# Side-chain changes in an antibody Fv directed at a Copia-like N-terminal domain

Target, a retrotransposon Copia-like N-terminal domain-containing protein from Pentapetalae (possibly a single domain): MVLVSKVLEGDNYSTWSRAMRISLSAKNKIGFVTVSIKPPSSTDDSFPLWQRCNDMVISWLLNSIHLNIASSVIYVETATEIWADLQERFSQGTIQEFIKSSETLWNMSRGNN

Starting Fv: VH: EVQLVESGGGLIQPGGSLRLSCAASGLNIEPVRMHWVRQAPGKGLEWVSVLFYTENTYYADSVKGRFTISRNNSKNTLYLQMNSLRAEDTAIYYCARLLDHHLSSWGQGTLVTVSS VL: DIQMTQSPSSVSASVGDRVTITCRASQGINNFLAWYQQKPGKAPQLLIYAASSLQSGVPPRFSGSGSGTDFTLTITSLQPEDFASYYCQQTYGRGPWTFGGGTKVEIK

Here is the predicted structure of the unmutated complex.
């Protein structure tokens, strides 16, 4: 499932994050990308439901970001952790140059403009 | 800007206990993985422990059962409780944020010396 | 635990030299390998993550390669600020996340 019209590429974090927040809020899942819905104990009766929702939000996040970015967070266990990582990397534009450099090398090997 | 500042190091006798603190600013530590790494004088880096957002913890075999990593979210502070200290625990202790192979912020380190 | 064997333990080199440092993992770790630079009296700094991806601000004379068990850090045209200690670290799974023994790059 794709929640945004344009995946996160670096320089579009502000618009990407707003669109993503709106979509998650509409699905009543915004709490999984903030610290407001805490992971329960693995022995708590609510854990299976939480895990299913967390995994669903992770899937939506992974499908809403560029493939190079997704590979860097594929083993992160919670949607909250992924969101915090993306916010730190992209809210200041610092990693934008890294993504552009990787895409430039990729595009050069394919002859893209 | 992310800043990590360690404190609580000092001189302690073998068998003693010490608690290290790592105060963070510019970063909420709750949703991120926080690490302790140590370096004995003149030696290499040794990973010590990690605390996950889920509060899962992992330890190096050399410290397992003696050290406990924890955090206080309201103070935005990471801790390392070190019990049953040994001479081989003498090192500079760094806290670090290593978020799934990306972005590395390290503190300046705090020295722990364990000797009689 | 995954053991990381880093070599050489030290290298003497001149400005302009090419330096190659290797790390070998005791089991496959895919590309979950990081390289750090540490100058005397300072905390380590991340150079390379995911075996080959340069951290922002790292000069392009640094490069990383490898996957699985064998990894290499290469410094082309060594500069005065590159004389430091270098460490690899595997970051596979949930831990422990072990370091190589380190390589001290010294001026010849």
């Amino acid at each position: 499932m794709v929640l945004v019209s344009k995946v996160l590429e670096g320089d579009n974090y502000s618009t990407w994050s707003r669109a993503m927040r709106i979509s998650l809020s509409a699905k009543n899942k915004i709490g999984f990308v903030t610290v407001s819905i805490k992971p329960p104990s693995s022995t708590d009766d609510s854990f299976p439901l939480w895990q299913r929702c967390n995994d669903m939000v992770i899937s939506w996040l992974l499908n809403s970001i560029h493939l190079n970015i997704a590979s860097s967070v594929i083993y992160v266990e919670t949607a909250t952790e992924i969101w915090a990582d993306l916010q730190e990397r992209f809210s200041q534009g610092t990693i934008q140059e890294f993504i552009k450099s990787s895409e430039t090398l990729w595009n050069m090997s394919r002859g893209n403009n | 800007e992310v800043q990590l500042v360690e404190s609580g190091g000092g001189l302690i006798q073998p068998g003693g206990s010490l608690r290290l603190s790592c105060a963070a600013s510019g970063l909420n530590i709750e949703p991120v993985r926080m690490h302790w790494v140590r370096q004995a004088p003149g030696k290499g880096l040794e990973w010590v422990s990690v605390l996950f957002y889920t509060e899962n913890t992992y330890y190096a075999d050399s410290v397992k059962g003696r050290f406990t990593i924890s955090r206080n979210n309201s103070k935005n502070t990471l801790y390392l409780q070190m019990n049953s200290l040994r001479a081989e625990d003498t090192a500079i202790y760094y806290c670090a944020r290593l978020l799934d192979h990306h972005l590395s912020s390290w503190g300046q380190g705090t020295l722990v010396t364990v000797s009689s | 635990d995954i053991q990381m064997t880093q070599s050489p333990s030290s290298v003497s080199a001149s400005v302009g030299d090419r330096v190659t440092i290797t790390c070998r993992a005791s089991q496959g770790i895919n590309n979950f390998l990081a390289w750090y630079q540490q100058k005397p009296g300072k905390a380590p700094q991340l150079l390379i993550y995911a075996a080959s991806s340069l951290q922002s601000g790292v000069p392009p004379r640094f490069s990383g390669s490898g996957s699985g068990t064998d990894f290499t850090l290469t410094i082309t045209s060594l500069q005065p600020e590159d004389f430091a200690s270098y460490y690899c670290q595997q970051t596979y799974g949930r831990g422990p996340w072990t370091f190589g023994g380190g390589t001290k790059v010294e001026i010849k």

The site comprises helical residues within S71–V73 and T80–R89, the loop I74–T78, and loop residues within T34–P39. Antibody residues are marked HC (heavy chain) or LC (light chain) and numbered sequentially along each chain; unmarked residues are the target's. All structures and binding outcomes are computed, not measured. Each mutant is built on and compared with the reference, the best design so far.

## 1. HC position 32

Changing V to R at HC position 32 (CDR-H1) gives a large predicted gain in binding. Valine only grazes A84, whereas arginine forms a salt bridge with E88 as the Fv repositions. A long, positive side chain probably suits this acidic helix face. The mutant becomes the reference.

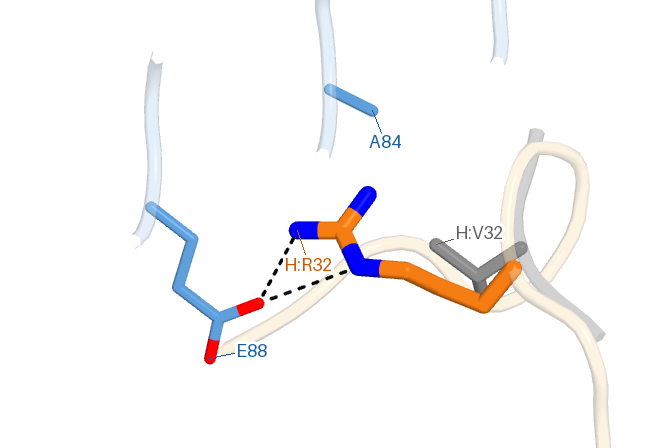
V to R at HC position 32 with A84 and E88, showing the old side chain in gray, the new in orange and target residues in blue. These views use one predicted model apiece and draw its polar contacts as dashes; some don't hold up in repeat predictions, and the text doesn't count them.

## 2. LC position 32

Predicted binding falls after changing F to Y at LC position 32 (CDR-L1). Phenylalanine rests against Y75, but tyrosine hardly reaches it in an altered binding orientation. The added hydroxyl may disturb this aromatic contact. The reference stands.

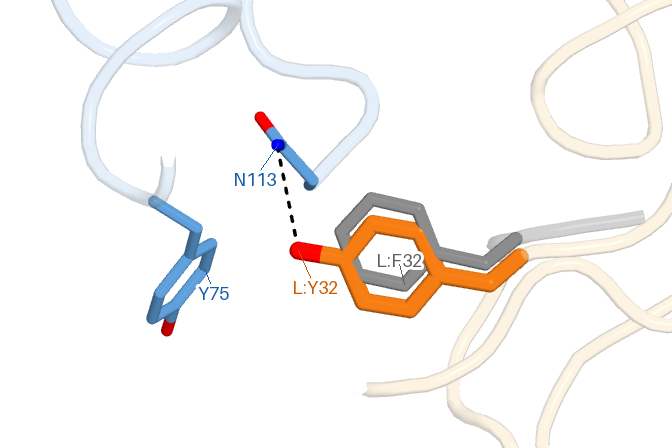
F to Y at LC position 32 with Y75 and N113, the old binder superimposed on the new pose.

## 3. LC position 49

For predicted binding, Y to F at LC framework position 49 is neutral. Neither ring contacts the target consistently here, so removing the hydroxyl plausibly costs little. Tyrosine stays.

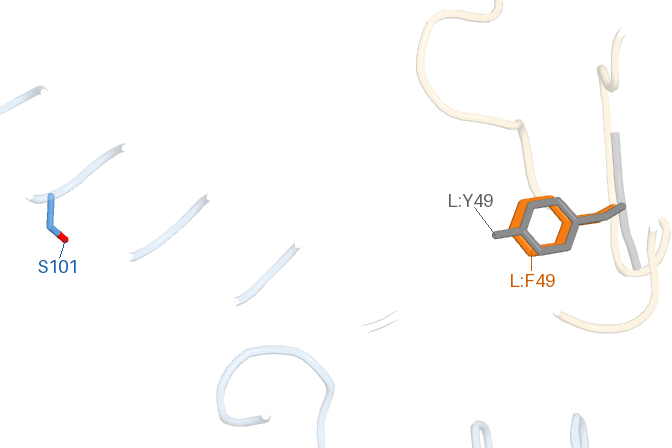
Y to F at LC position 49, with S101.

## 4. HC position 99

With L to E at HC position 99 (CDR-H3), binding is expected to weaken sharply. Leucine lies against D85, E88 and R89, whereas the mutant cannot be placed reliably on the target. A carboxylate beside two acidic residues is probably repelled. Leucine stays.

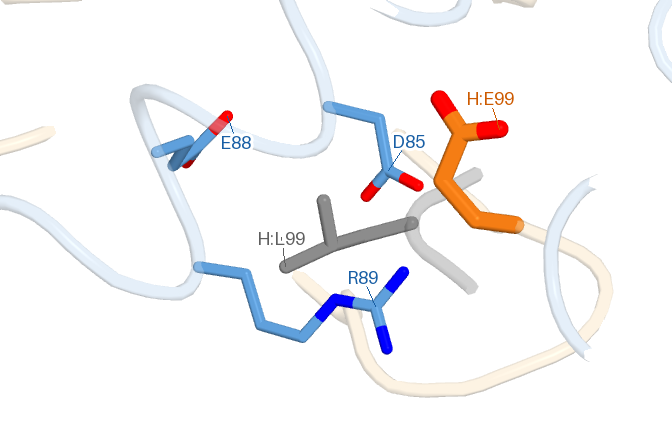
L to E at HC position 99, with D85, E88 and R89.

## 5. HC position 31 and LC position 31

Combining P to G at HC position 31 (CDR-H1) with N to Q at LC position 31 (CDR-L1) causes a large predicted loss. HC P31 contacts V35 and A84, while LC N31 has no consistent partner. No dependable binding arrangement emerges for the mutant. Glycine may remove useful packing and loosen the loop, but the two effects cannot be separated. Neither change is kept.

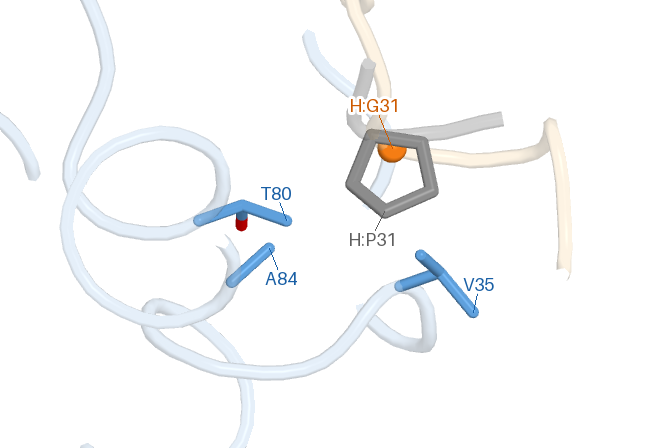
P to G at HC position 31 with V35, T80 and A84, the mutant superimposed on the earlier pose.

## 6. HC positions 100 and 101

Predicted binding improves after D to L at HC position 100 and H to N at HC position 101, both in CDR-H3. Leucine gives up aspartate's salt bridge with R89 but packs against D85 and R89, preserving the backbone hydrogen bond to D85. Asparagine touches S72, whose backbone histidine had hydrogen-bonded.

As the Fv resettles, HC R33 gains a salt bridge with D85, HC F52 meets E77, and HC Y53 forms a backbone hydrogen bond with E81. Removing a negative charge near D85 may help, although neither change is tested alone. Both enter the reference.

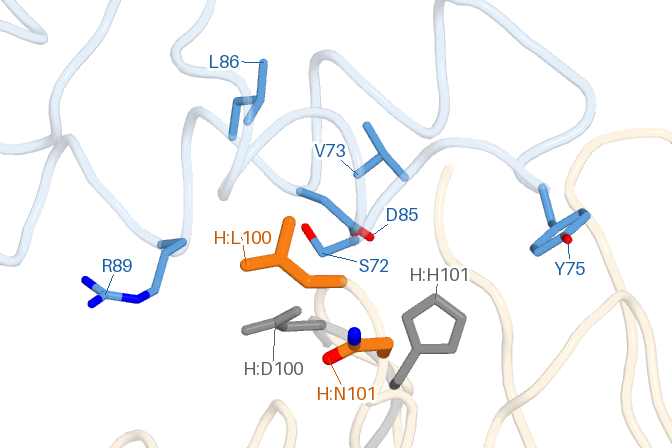
D to L at HC position 100 and H to N at HC position 101, with S72, V73, Y75, D85, L86 and R89.

## 7. LC position 92

For predicted binding, Y to L at LC position 92 (CDR-L3) is neutral. Both side chains lean on Y75, suggesting that nonpolar bulk suffices. LC R94 adds a hydrogen bond to the Y75 backbone without evident benefit. The reference stands.

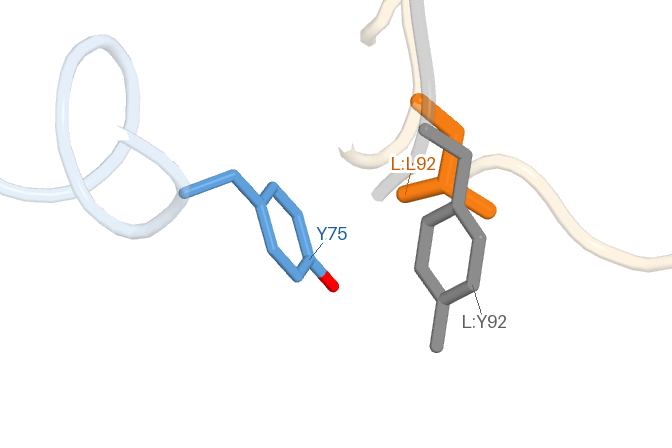
Y to L at LC position 92, with Y75.

## 8. HC position 31 and LC position 49

With P to Y at HC position 31 and Y to T at LC position 49, binding is expected to stay about the same. HC Y31 keeps the V35 contact and exchanges A84 for T80, while HC E30 and HC Y53 lose V35. Threonine drops the hydrogen bond that LC Y49 now makes with R89. The changes may be individually mild or may offset each other; neither is kept.

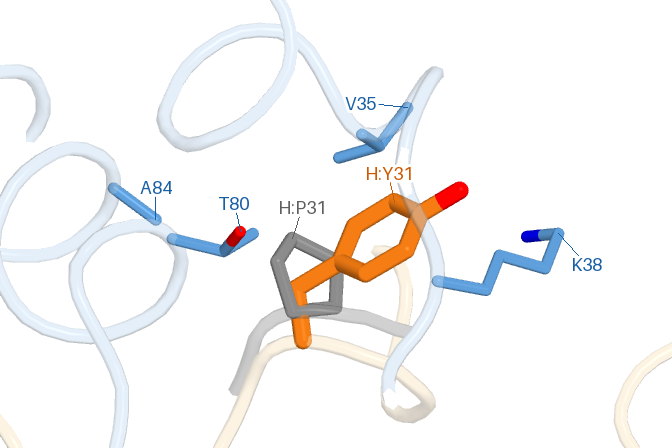
P to Y at HC position 31, with V35, K38, T80 and A84.

## 9. HC position 99

Changing L to G at HC position 99 weakens the predicted interaction. Packing against D85, E88 and R89 disappears, HC R33 switches from D85 to E81, and the hydrogen bonds from HC Y53 to E81 and HC T54 to E77 are lost. Together with the glutamate mutant, this suggests a need for uncharged bulk. Leucine stays.

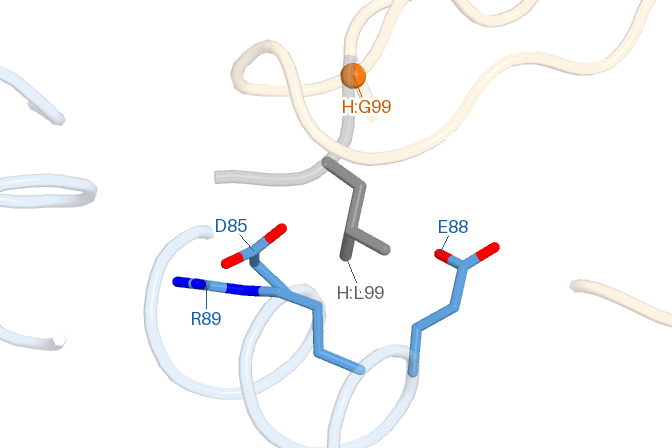
L to G at HC position 99, with D85, E88 and R89.

## 10. LC position 93

Predicted binding improves after G to L at LC position 93 (CDR-L3). Glycine only brushes Y75, whereas leucine packs against it, probably burying more of its ring alongside LC F32 and LC Y92. The mutant becomes the reference.

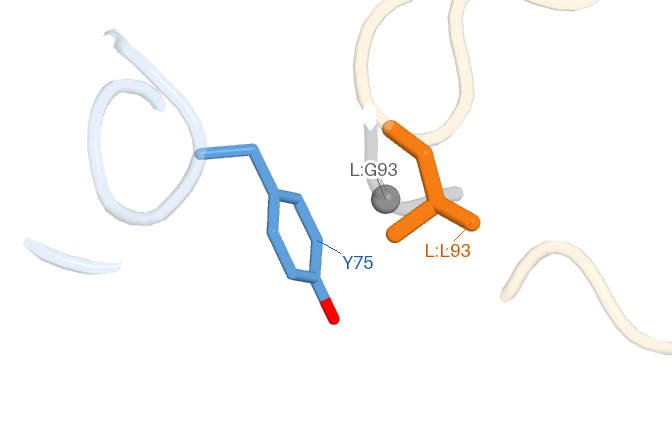
G to L at LC position 93, with Y75.

## 11. HC position 32 and LC position 32

For predicted binding, R to Y at HC position 32 together with F to G at LC position 32 is strongly detrimental. Tyrosine still touches A84 but loses the hydrogen bond to its backbone, and the E88 salt bridge becomes a hydrogen bond. Glycine abandons Y75. The Fv moves, and HC R33 trades D85 for E81. Either change could contribute, and neither is kept.

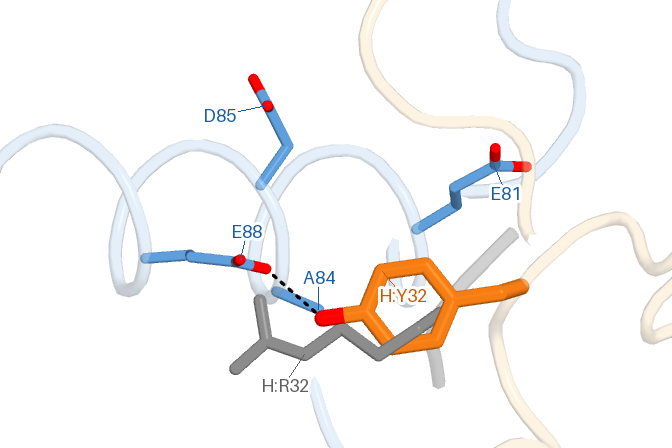
R to Y at HC position 32, with E81, A84, D85 and E88.

## 12. HC position 30

With E to D at HC position 30 (CDR-H1), binding is expected to weaken greatly. The K38 salt bridge survives, but both this residue and HC Y53 lose contact with V35. New contacts from HC P31 to T80 and LC R94 to the Y75 backbone do not compensate. Glutamate's extra methylene seems important, although these differences hardly explain so large a loss. Glutamate stays.

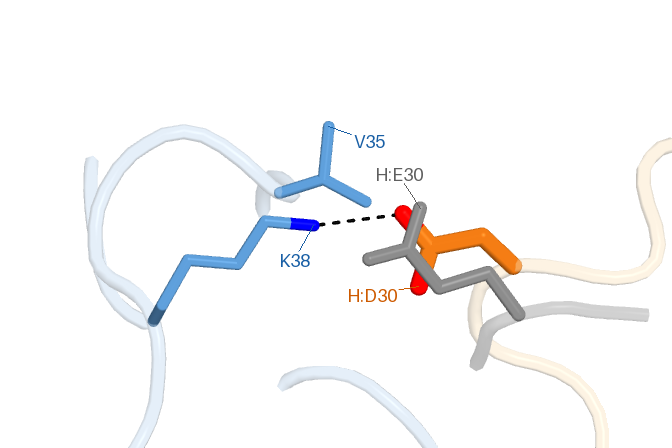
E to D at HC position 30, with V35 and K38.

## 13. HC positions 33 and 98

Combining R to K at HC position 33 (CDR-H1) with L to M at HC position 98 (CDR-H3) weakens the predicted interaction. Lysine pairs with E77 and E81 instead of D85, and methionine loses leucine's marginal D85 contact. The Fv reorients, separating HC L99 from E88 and LC Y92 from Y75, and breaking the HC Y53 hydrogen bond to E81. Preserving charge may be insufficient, but neither change is isolated. The reference stands.

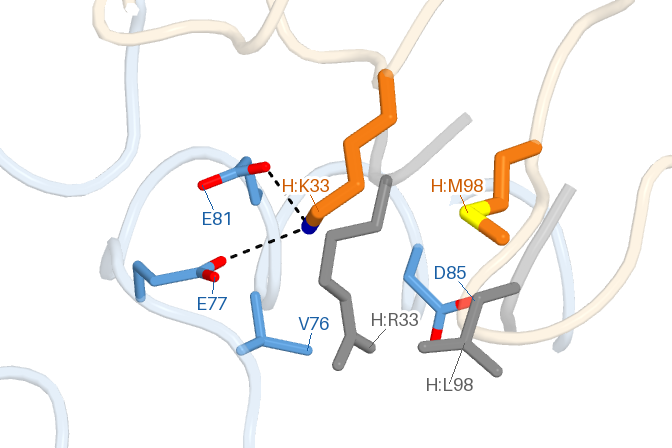
R to K at HC position 33 and L to M at HC position 98, with V76, E77, E81 and D85.

## 14. HC position 97

Predicted binding improves after R to H at HC position 97 (CDR-H3). A hydrogen bond replaces the salt bridge with E88, which does not itself explain the gain. Since HC R32 also pairs with E88, a second arginine may be crowded or redundant. The mutant becomes the reference.

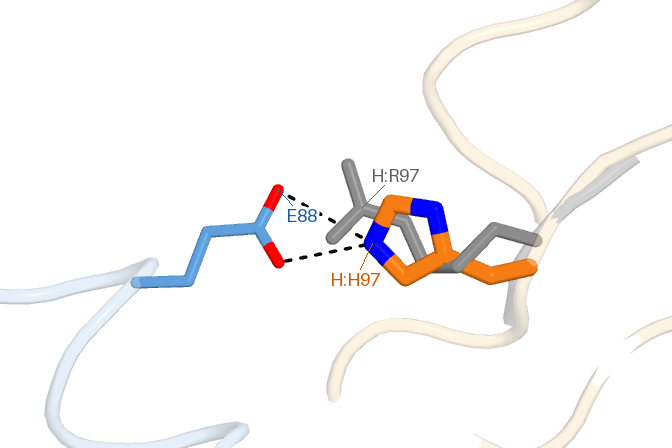
R to H at HC position 97, with E88.

## 15. HC position 100

For predicted binding, L to F at HC position 100 is neutral. The ring preserves the D85 and R89 contacts and also reaches S72, V73 and L86, but HC R32 loses its hydrogen bond to the A84 backbone. These effects may cancel. Leucine stays.

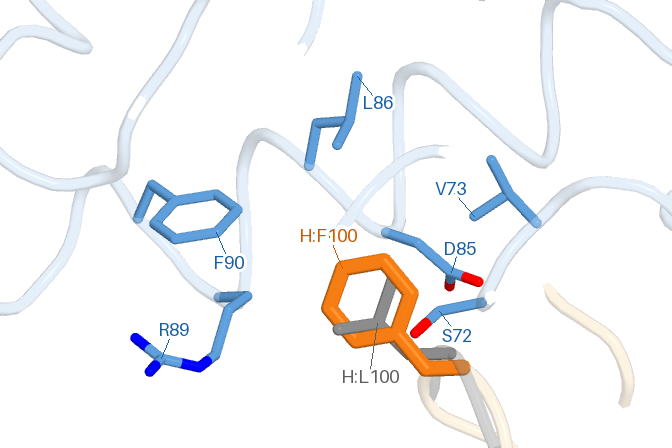
L to F at HC position 100, with S72, V73, D85, L86, R89 and F90.

## 16. HC position 32

With R to Y alone at HC position 32, binding is expected to weaken markedly. Tyrosine lies against A84 and E88 but makes neither the backbone hydrogen bond nor the salt bridge. HC R33 also loses E81, and LC Y92 loses Y75. As with valine, an uncharged side chain appears to be a poor substitute for arginine, which stays.

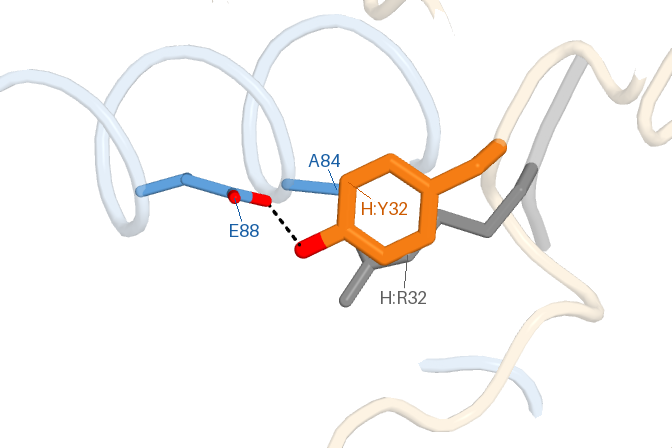
R to Y at HC position 32 with A84 and E88, the old binder superimposed on the new pose.

## Final design

Mutant 14 is the best overall, with a confidently modelled interface and far stronger predicted binding than the starting Fv. It carries the new residues HC R32, HC H97, HC L100, HC N101 and LC L93.

Final Fv: VH: EVQLVESGGGLIQPGGSLRLSCAASGLNIEPRRMHWVRQAPGKGLEWVSVLFYTENTYYADSVKGRFTISRNNSKNTLYLQMNSLRAEDTAIYYCAHLLLNHLSSWGQGTLVTVSS VL: DIQMTQSPSSVSASVGDRVTITCRASQGINNFLAWYQQKPGKAPQLLIYAASSLQSGVPPRFSGSGSGTDFTLTITSLQPEDFASYYCQQTYLRGPWTFGGGTKVEIK

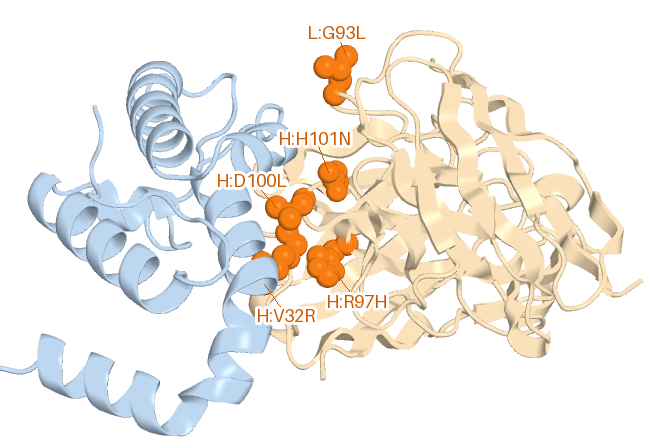
The final complex, with the target in pale blue, the binder in pale orange and side chains that differ from the start as orange spheres.

## What the target favors

Along the acidic helix, the predictions favor arginine at HC 32 for A84 and E88, and histidine over arginine at HC 97. HC R33, facing E81 and D85, is also retained, though never changed alone. Nonpolar bulk suits the surface around D85 and R89: leucine at HC 99, and leucine or phenylalanine at HC 100.

Around Y75, they favor hydrophobic side chains: phenylalanine at LC 32, tyrosine or leucine at LC 92, and leucine at LC 93. HC E30 has the length to engage both V35 and K38. The untested HC Y53 spans V35, P39 and T78–E81, while LC R94, also untested, pairs with E77.

The predictions disfavor glutamate or glycine at HC 99, valine or tyrosine at HC 32, aspartate at HC 30 and tyrosine at LC 32. Glycine at HC 31 or LC 32 and lysine at HC 33 warrant caution, although each appears only alongside another change.